# Mutating a nanobody against a DUF1876 domain-containing protein from Saccharopolyspora

Target sequence: MAATKHWTVDVYFDEDIDHTHADARLRAPVAGELHGKGAARRNPQDRSVPEIGDELAAARALFDLARRLLRTAEDEVERMTGHPARLHT

Starting nanobody, numbered sequentially rather than by an antibody scheme: QVKLQESGGGLVQPGGSLRLSCASSVPITGFRVMGWYRQAPGKQRELVAGINAFGITGYADSVKGRFTISRDDAKNTVFLQMNSLTTEDTAVYYCNALAQGPYGTEDYWGQGTQVTVSS

The predicted pose of the binder on its target:
Amino acid sequence: MAATKHWTVDVYFDEDIDHTHADARLRAPVAGELHGKGAARRNPQDRSVPEIGDELAAARALFDLARRLLRTAEDEVERMTGHPARLHT
Amino acid sequence: QVKLQESGGGLVQPGGSLRLSCASSVPITGFRVMGWYRQAPGKQRELVAGINAFGITGYADSVKGRFTISRDDAKNTVFLQMNSLTTEDTAVYYCNALAQGPYGTEDYWGQGTQVTVSS
């Protein structure tokens, strides 16, 4: 009998005067939430390339979340082997 | 507040067995890994065994084949069955739980239980 797992990632946005902030939250059936954070300027000065604030903030939050998830996996491996681990994608 | 309470330590002859228990004040299904560490006098604390939320286990080389870690989610308890004990297993044994926080992992430790293997 096959078993499947389902994880959810939600990205929440919040803006202040200068920045769009994104918070990516991973929920899994076991353990609590893991968060990643990203930000982007709302109105970049003197840029030749338009900044797409929501997409950039979200991308940065998702990268931060992925990095923290890898670190969590490394920590679990260390706790089960007794040796530091470094995992790559 | 997370509290971990070890029990089952004591004095045992070489070749004997002990079973350690670690009771948690919160459901253990919320931890990523639970495990046992030990520290002998004058030595650094070392991993003995770990078990993750899916039941995957890992053991230090020095205890493989002799020790078995297990979990009972309904009782919020993790066990360490220790067989074929030698004097080298004499140590304080600590329960550890690794929890997931929003920005990193957090450790919780018990106070330890003494295991003494002596003829």

All structures and binding effects described here came from computational prediction, and none was measured in a laboratory.

## The binder's CDR loops

Step 1 combined G50D in CDR2 with L98W and P102Q in CDR3, and the result was a loss of predicted affinity. Neither the variant nor the parent, here the starting nanobody, had a reliable pose on the target, so the added charge and bulk could not be tied to any contact. The parent was kept.

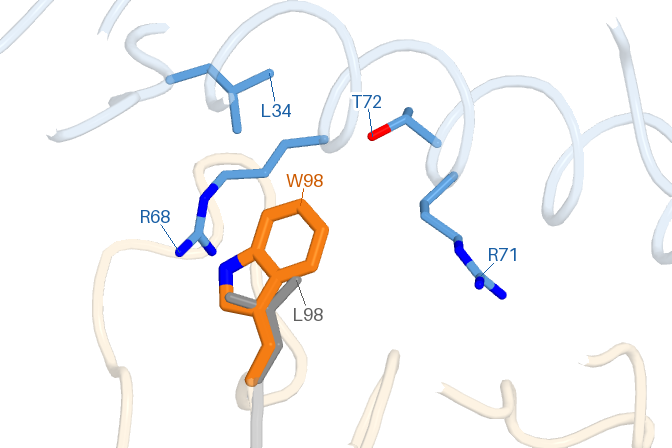
L98W near target Leu34, Arg68, Arg71 and Thr72, with the old binder laid onto the new pose; in close-ups the old side chain is gray, the new one orange and target residues blue. Here and below, any dashes link polar atoms that lie close in one sampled model; the text counts only contacts that most of the models share.

Step 2 tried L98K and P102K, for which the model reported impaired binding. Two flexible, positively charged side chains replaced a leucine and a rigid proline in CDR3, but the placement on the target remained uncertain. Both were dropped.

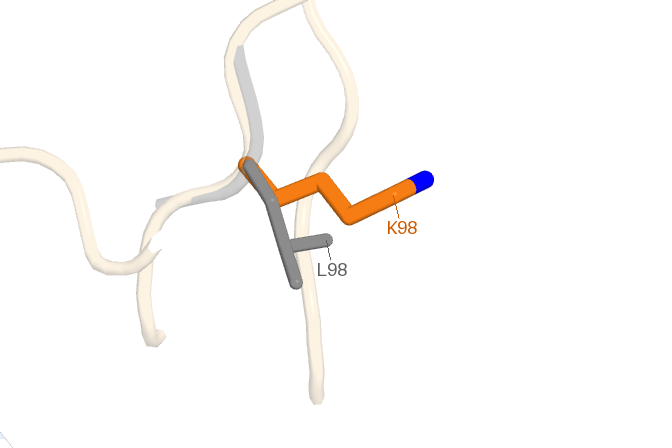
L98K, with the old binder laid onto the new pose and no target residue close enough to draw.

Once N52S and Y103E were introduced in step 3, the nanobody became a weaker predicted binder. CDR2 got a shorter polar side chain, and CDR3 traded an aromatic ring for an acid. With no dependable pose to explain the decline, neither could be singled out, and the parent stayed.

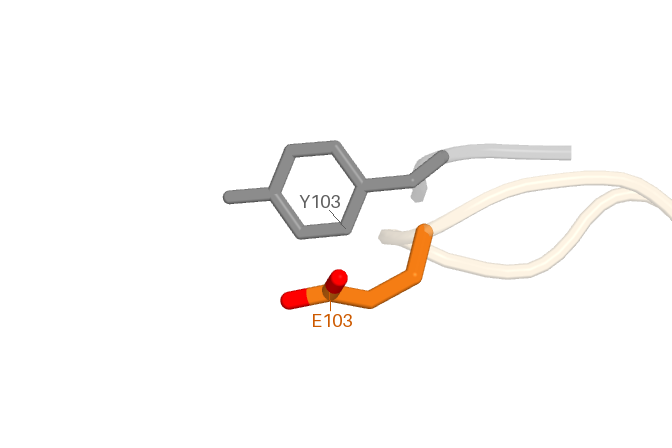
Y103E, with the old binder laid onto the new pose and no target residue within drawing range.

With V33E and F54L in step 4, binding was expected to be poorer. These put a charge in place of a hydrophobic CDR1 residue and removed a ring from CDR2. Again there were no trustworthy contacts to compare, and the pair was discarded.

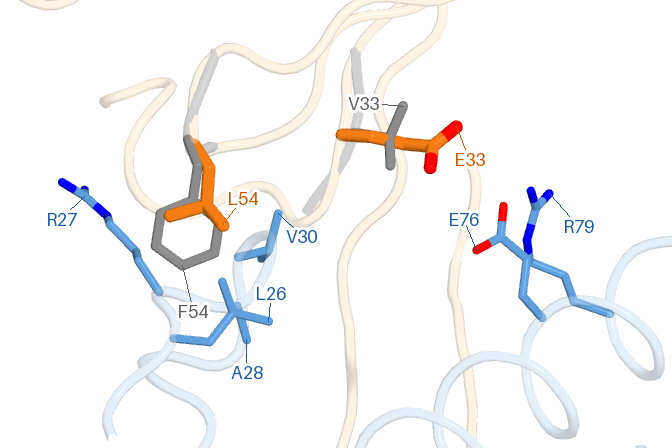
V33E and F54L near target Leu26, Arg27, Val30, Glu76 and Arg79, with the old binder laid onto the new pose.

Introducing A53S and Y103P in step 5 decreased the computed affinity. Serine added a hydroxyl to CDR2, while proline removed the CDR3 tyrosine ring and constrained the backbone. The pose was still unresolved, and the starting nanobody remained the parent.

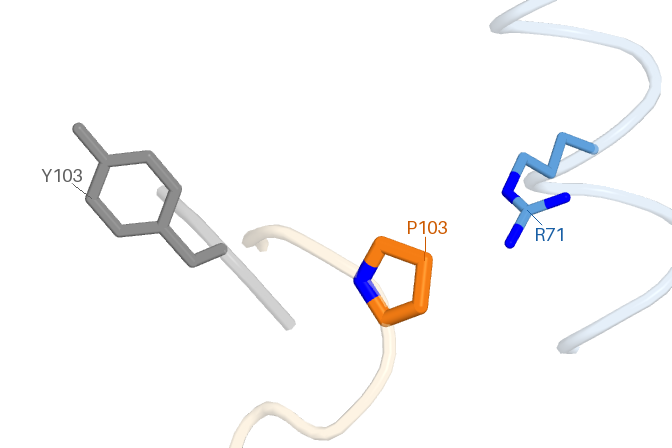
Y103P near target Arg71, with the old binder laid onto the new pose.

In step 6, I56H and G101R made the binder stickier toward the target in the prediction. A credible pose appeared, although the new residues contributed little direct contact: His56 in CDR2 grazed target Met80, and Arg101 in CDR3 brushed target Glu33 and Leu34. Arginine may have suited the nearby acid, or replacing glycine may have restricted the loop, but such light contacts did not explain the gain. Both mutations were carried forward.

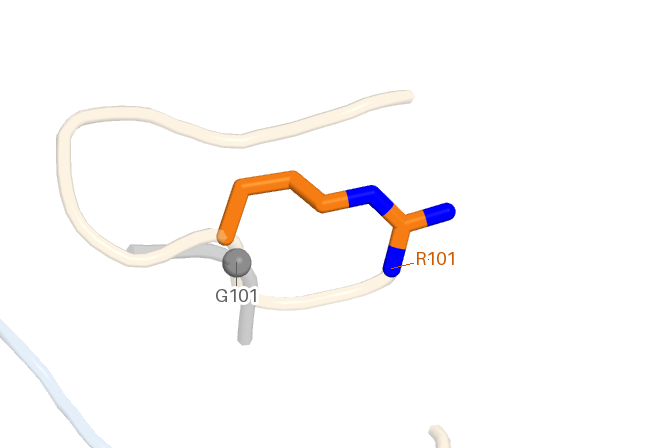
G101R, with no target residue close enough to draw.

## Around target Glu76 and His35

Step 7 paired R32H with Y103L and gave a large loss of predicted affinity. In the parent, binder Arg32 in CDR1 formed a salt bridge with target Glu76 and lay against Ala31 and Thr72. Binder Tyr103 rested on target His35, Gly36, Lys37 and Arg68, with a hydrogen bond to Asp23 and a backbone hydrogen bond to Arg68.

Histidine is shorter than arginine and mostly neutral, and leucine has neither ring nor hydroxyl, so either change could have removed an anchor. The variant had no reliable pose and was dropped.

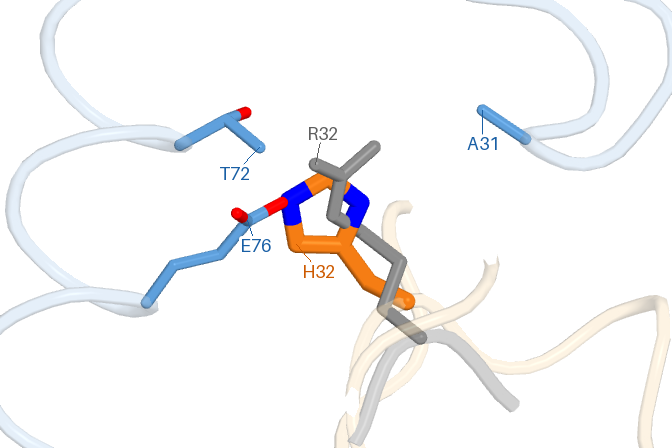
R32H beside target Ala31, Thr72 and Glu76.

For N52L and H56I in step 8, the model reported strongly impaired binding. Binder Asn52 had hydrogen-bonded to target Glu76, which a leucine side chain cannot do, and H56I undid the histidine that grazed target Met80. A hydrophobic group beside an acid was a plausible liability, but the pose became uncertain and the reversion might also have mattered. The parent stayed.

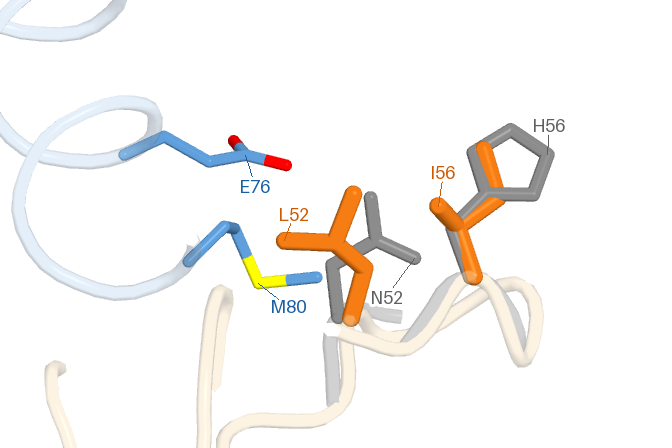
N52L and H56I near target Glu76 and Met80, with the variant laid onto the earlier design's pose.

Once N52D, A53V and P102T were introduced in step 9, the nanobody became a much tighter predicted binder. Asp52 gave up the hydrogen bond to target Glu76 and only skimmed Met80, so that bond was evidently dispensable. Val53 sat against target Val30 as alanine had, with more hydrophobic surface to offer. Thr102 kept proline's packing on target His35 and the main-chain hydrogen bond between the two residues. Threonine favors an extended backbone, which may have suited pairing with this target strand.

Elsewhere, binder Arg32 gained packing on target Glu76, framework Leu47 on Met80, and Leu98 on Asp75. Binder Asn96 lost a hydrogen bond to target Arg79, and Tyr103 lost its contacts with Asp23 and Gly36. The interface had shifted, and no single mutation could take the credit. All three entered the parent.

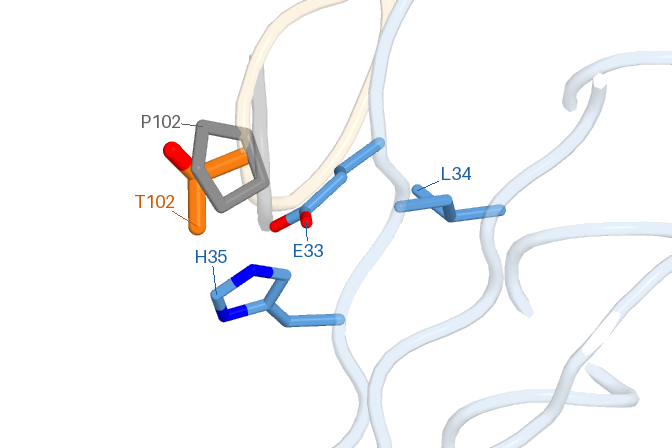
P102T beside target Glu33, Leu34 and His35.

## Around target Met80 and Leu34

With I51Q and G104D in step 10, binding was expected to be much poorer. Binder Ile51 had only brushed target Met80, and Gly104 had only brushed Leu34, yet the variant lost its defined pose. Those contacts explained little. Position 51 often points into a nanobody's core, so glutamine may have unsettled CDR2, or aspartate may have fitted badly near the target leucine. Neither was retained.

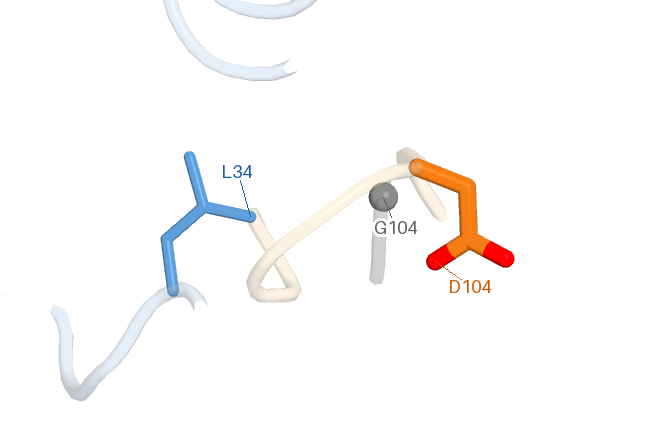
G104D near target Leu34, with the variant laid onto the earlier design's pose.

Introducing R32L, G58N and T102S in step 11 sharply decreased the computed affinity. Leucine could not reproduce binder Arg32's salt bridge with target Glu76. Asparagine added bulk where Gly58 had skimmed target Met80, and serine removed a methyl group from the residue paired with target His35. The lost charge was a reasonable suspect, but no reliable pose remained to test that idea, and all three were dropped.

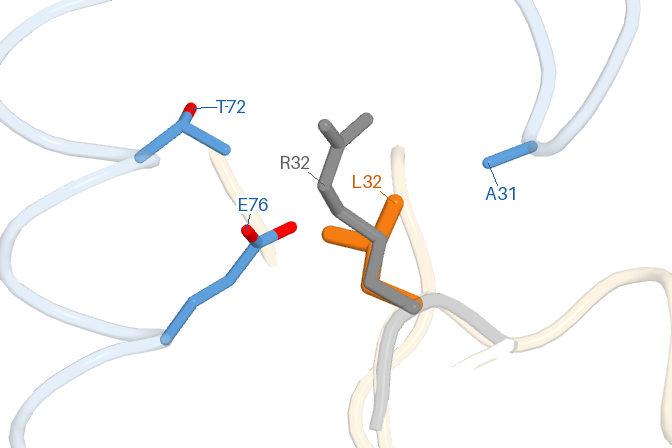
R32L near target Ala31, Thr72 and Glu76, with the variant laid onto the earlier design's pose.

In step 12, G58S and G104R rendered the binder stickier in the prediction. Where glycine had made only a glancing contact, Ser58 packed against target Met80 and hydrogen-bonded to its backbone. A small hydroxyl side chain seemed well suited to reaching that main chain without crowding it. Arg104, like the glycine before it, merely grazed target Leu34.

Binder Val33 also gained packing on target Met80, Gln100 a hydrogen bond to Thr72, and Thr105 packing on Asp75, while Leu47 lost its contact with Arg79. Serine offered the clearer explanation, though it was not tested alone. This variant became the parent.

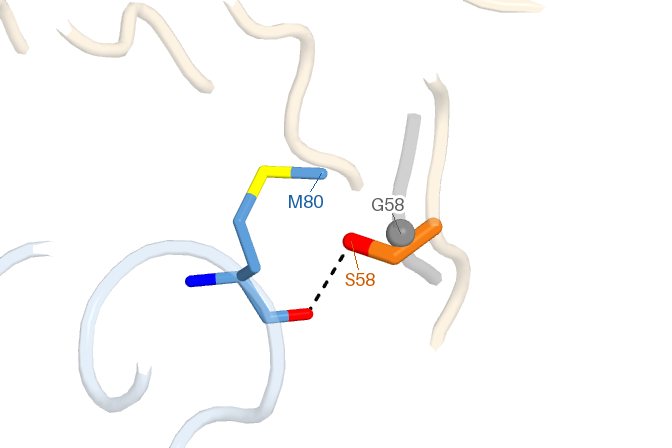
G58S beside target Met80.

## The target's helical face and neighboring strand

Step 13, with D52N and L98Y, brought a large loss of predicted affinity. Binder Leu98 had nestled against target Asp75, Glu76 and Arg79 on the helical face, where a larger, rigid tyrosine may not have fitted. D52N restored the original asparagine at a position that only skimmed target Met80. The pose became unreliable, leaving the blame undivided, and the parent was kept.

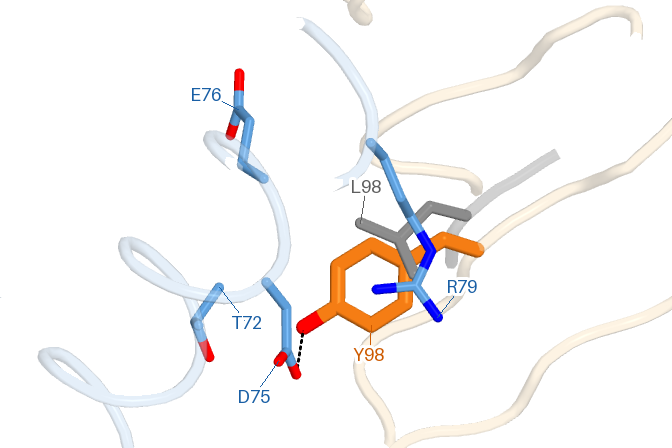
L98Y beside target Thr72, Asp75, Glu76 and Arg79.

For R32L and Y103P in step 14, the model reported severely impaired binding. A pose survived, which made the changes easier to read. Binder Leu32 packed on target Ala31 and Glu76 but lost arginine's salt bridge and its Thr72 contact. Pro103 kept the backbone hydrogen bond to target Arg68 but lost tyrosine's packing on His35, Lys37 and Arg68.

Binder Thr102 also lost both its packing and its main-chain bond with target His35, and Gln100 came away from target Gly32. Proline may have distorted CDR3 while leucine weakened the hold on the helix. Both were discarded.

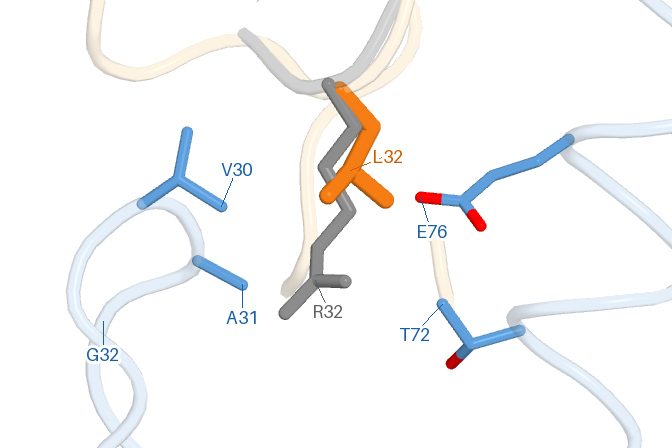
R32L among target Val30, Ala31, Gly32, Thr72 and Glu76.

Once G30D, S58R and Y103S were introduced in step 15, the nanobody became a far weaker predicted binder. Binder Gly30 in CDR1 had only brushed target Ala31, but the other two positions made substantial contacts. Arginine replaced the compact serine bonded to target Met80, and serine was probably too small to cover the surface that Tyr103 had. No dependable pose remained, and the parent stayed.

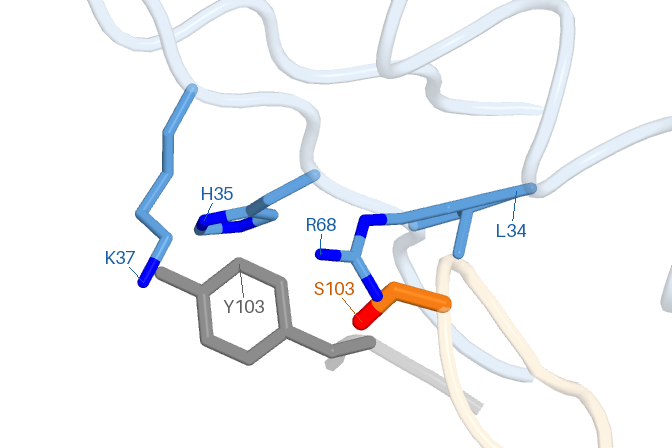
Y103S near target Leu34, His35, Lys37 and Arg68, with the variant laid onto the earlier design's pose.

With N96A and L98F in step 16, binding was expected to be much poorer. Binder Asn96 had made only slight contact with target Arg79, whereas Leu98 packed against Asp75, Glu76 and Arg79. The pose was lost even with a ring that lacked tyrosine's hydroxyl, which suggested a problem of size or shape at position 98. N96A could also have contributed, and neither was kept.

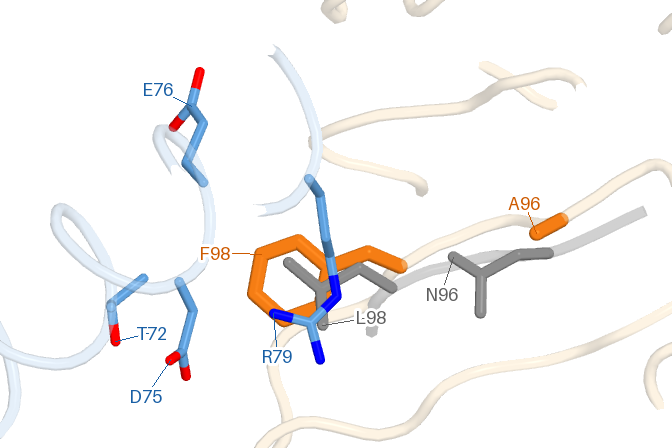
L98F and N96A near target Thr72, Asp75, Glu76 and Arg79.

Introducing R32L and S58N in step 17 greatly decreased the computed affinity. The binder again gave up the charge that paired with target Glu76, along with the serine hydroxyl at the Met80 backbone. Asparagine can form hydrogen bonds too, but its longer reach may have been unsuitable. The variant could not be placed reliably and was dropped.

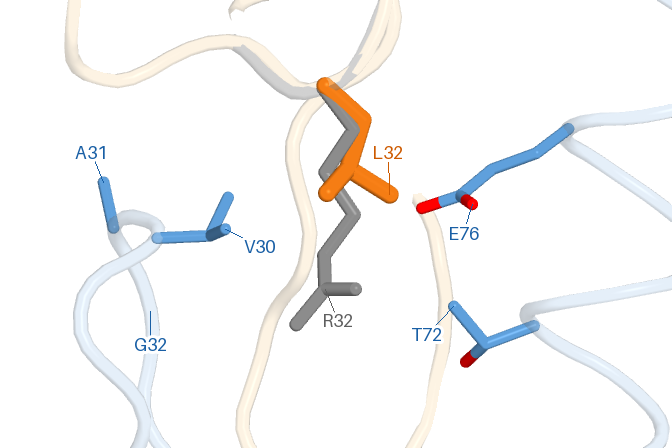
R32L near target Val30, Ala31, Gly32, Thr72 and Glu76, with the variant laid onto the earlier design's pose.

In step 18, S58T and Y103D left the binder much less sticky in the prediction. Thr58 preserved serine's packing and hydrogen bond at target Met80. Asp103 retained the backbone hydrogen bond to target Arg68 but lost the packing on His35, Lys37 and Arg68, and binder Gln100 lost contact with target Gly32.

An acid might have seemed a natural partner for that lysine and arginine, yet no salt bridge appeared. The contacts pointed to the missing ring as the likelier cause, and the parent stayed.

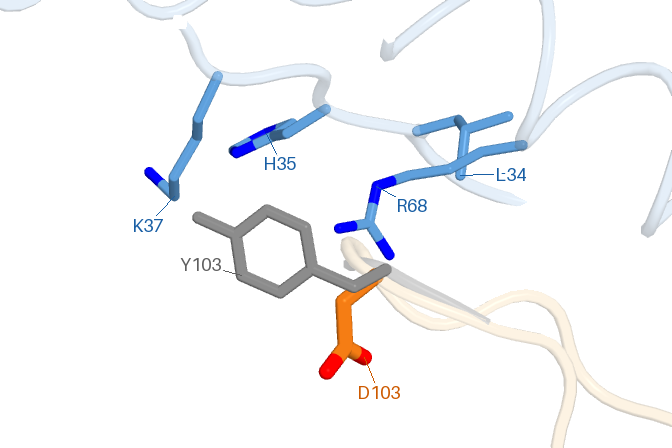
Y103D beside target Leu34, His35, Lys37 and Arg68.

Step 19 combined T57S with L98Y and gave a large loss of predicted affinity. T57S trimmed a methyl group from a CDR2 residue that only grazed target Met80, while tyrosine again replaced the leucine against Asp75, Glu76 and Arg79. The pose became uncertain. That this happened alongside such a mild second mutation strengthened the case against a ring at position 98, without proving it. Both were dropped.

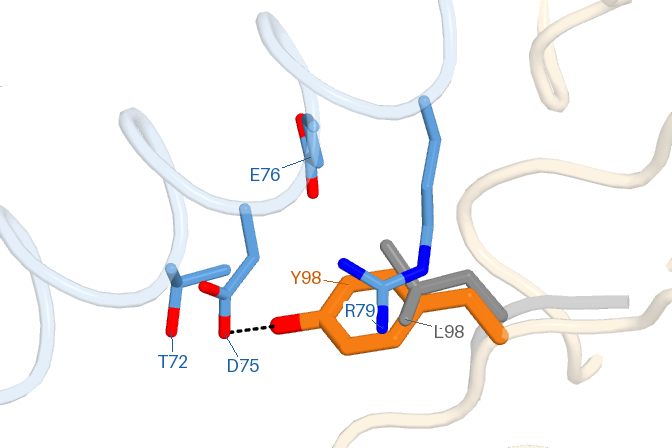
L98Y near target Thr72, Asp75, Glu76 and Arg79.

## The whole interface

The best design was the step 12 variant, carrying N52D, A53V, I56H, G58S, G101R, P102T and G104R. Its predicted binding was far better than that of the starting nanobody, although the modelled interface was only moderately certain.

Final sequence: QVKLQESGGGLVQPGGSLRLSCASSVPITGFRVMGWYRQAPGKQRELVAGIDVFGHTSYADSVKGRFTISRDDAKNTVFLQMNSLTTEDTAVYYCNALAQRTYRTEDYWGQGTQVTVSS

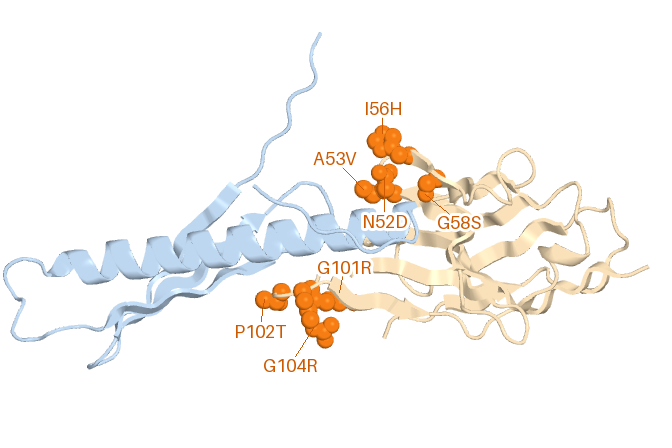
The final complex, with the target pale blue, the binder pale orange and side chains that differ from the start as orange spheres.

On the target's helical face, the predictions favored a long, positive side chain at binder position 32, where arginine paired with Glu76, and a moderately sized aliphatic one at 98, where leucine lay on Asp75, Glu76 and Arg79. Binder Asp107 formed a salt bridge with target Arg79, while Gln100 and Thr105 hydrogen-bonded to Thr72 and Asp75, respectively. These last three binder positions were never varied.

Around target Met80, the modelled interface favored a small hydroxyl residue at binder position 58, supported by hydrophobic Val33 and Leu47. Binder Val53 and Phe54 covered target Val30. Along the target strand, the preferred arrangement was Thr102 pairing its backbone with His35 and the broad ring of Tyr103 resting on His35, Lys37 and Arg68.

Since mutations always came in groups, these preferences remained inferences. The predictions argued against removing the charge at binder position 32, putting an aromatic ring at 98, placing asparagine or arginine at 58, or replacing Tyr103 with a smaller side chain, even one whose charge seemed to complement the target.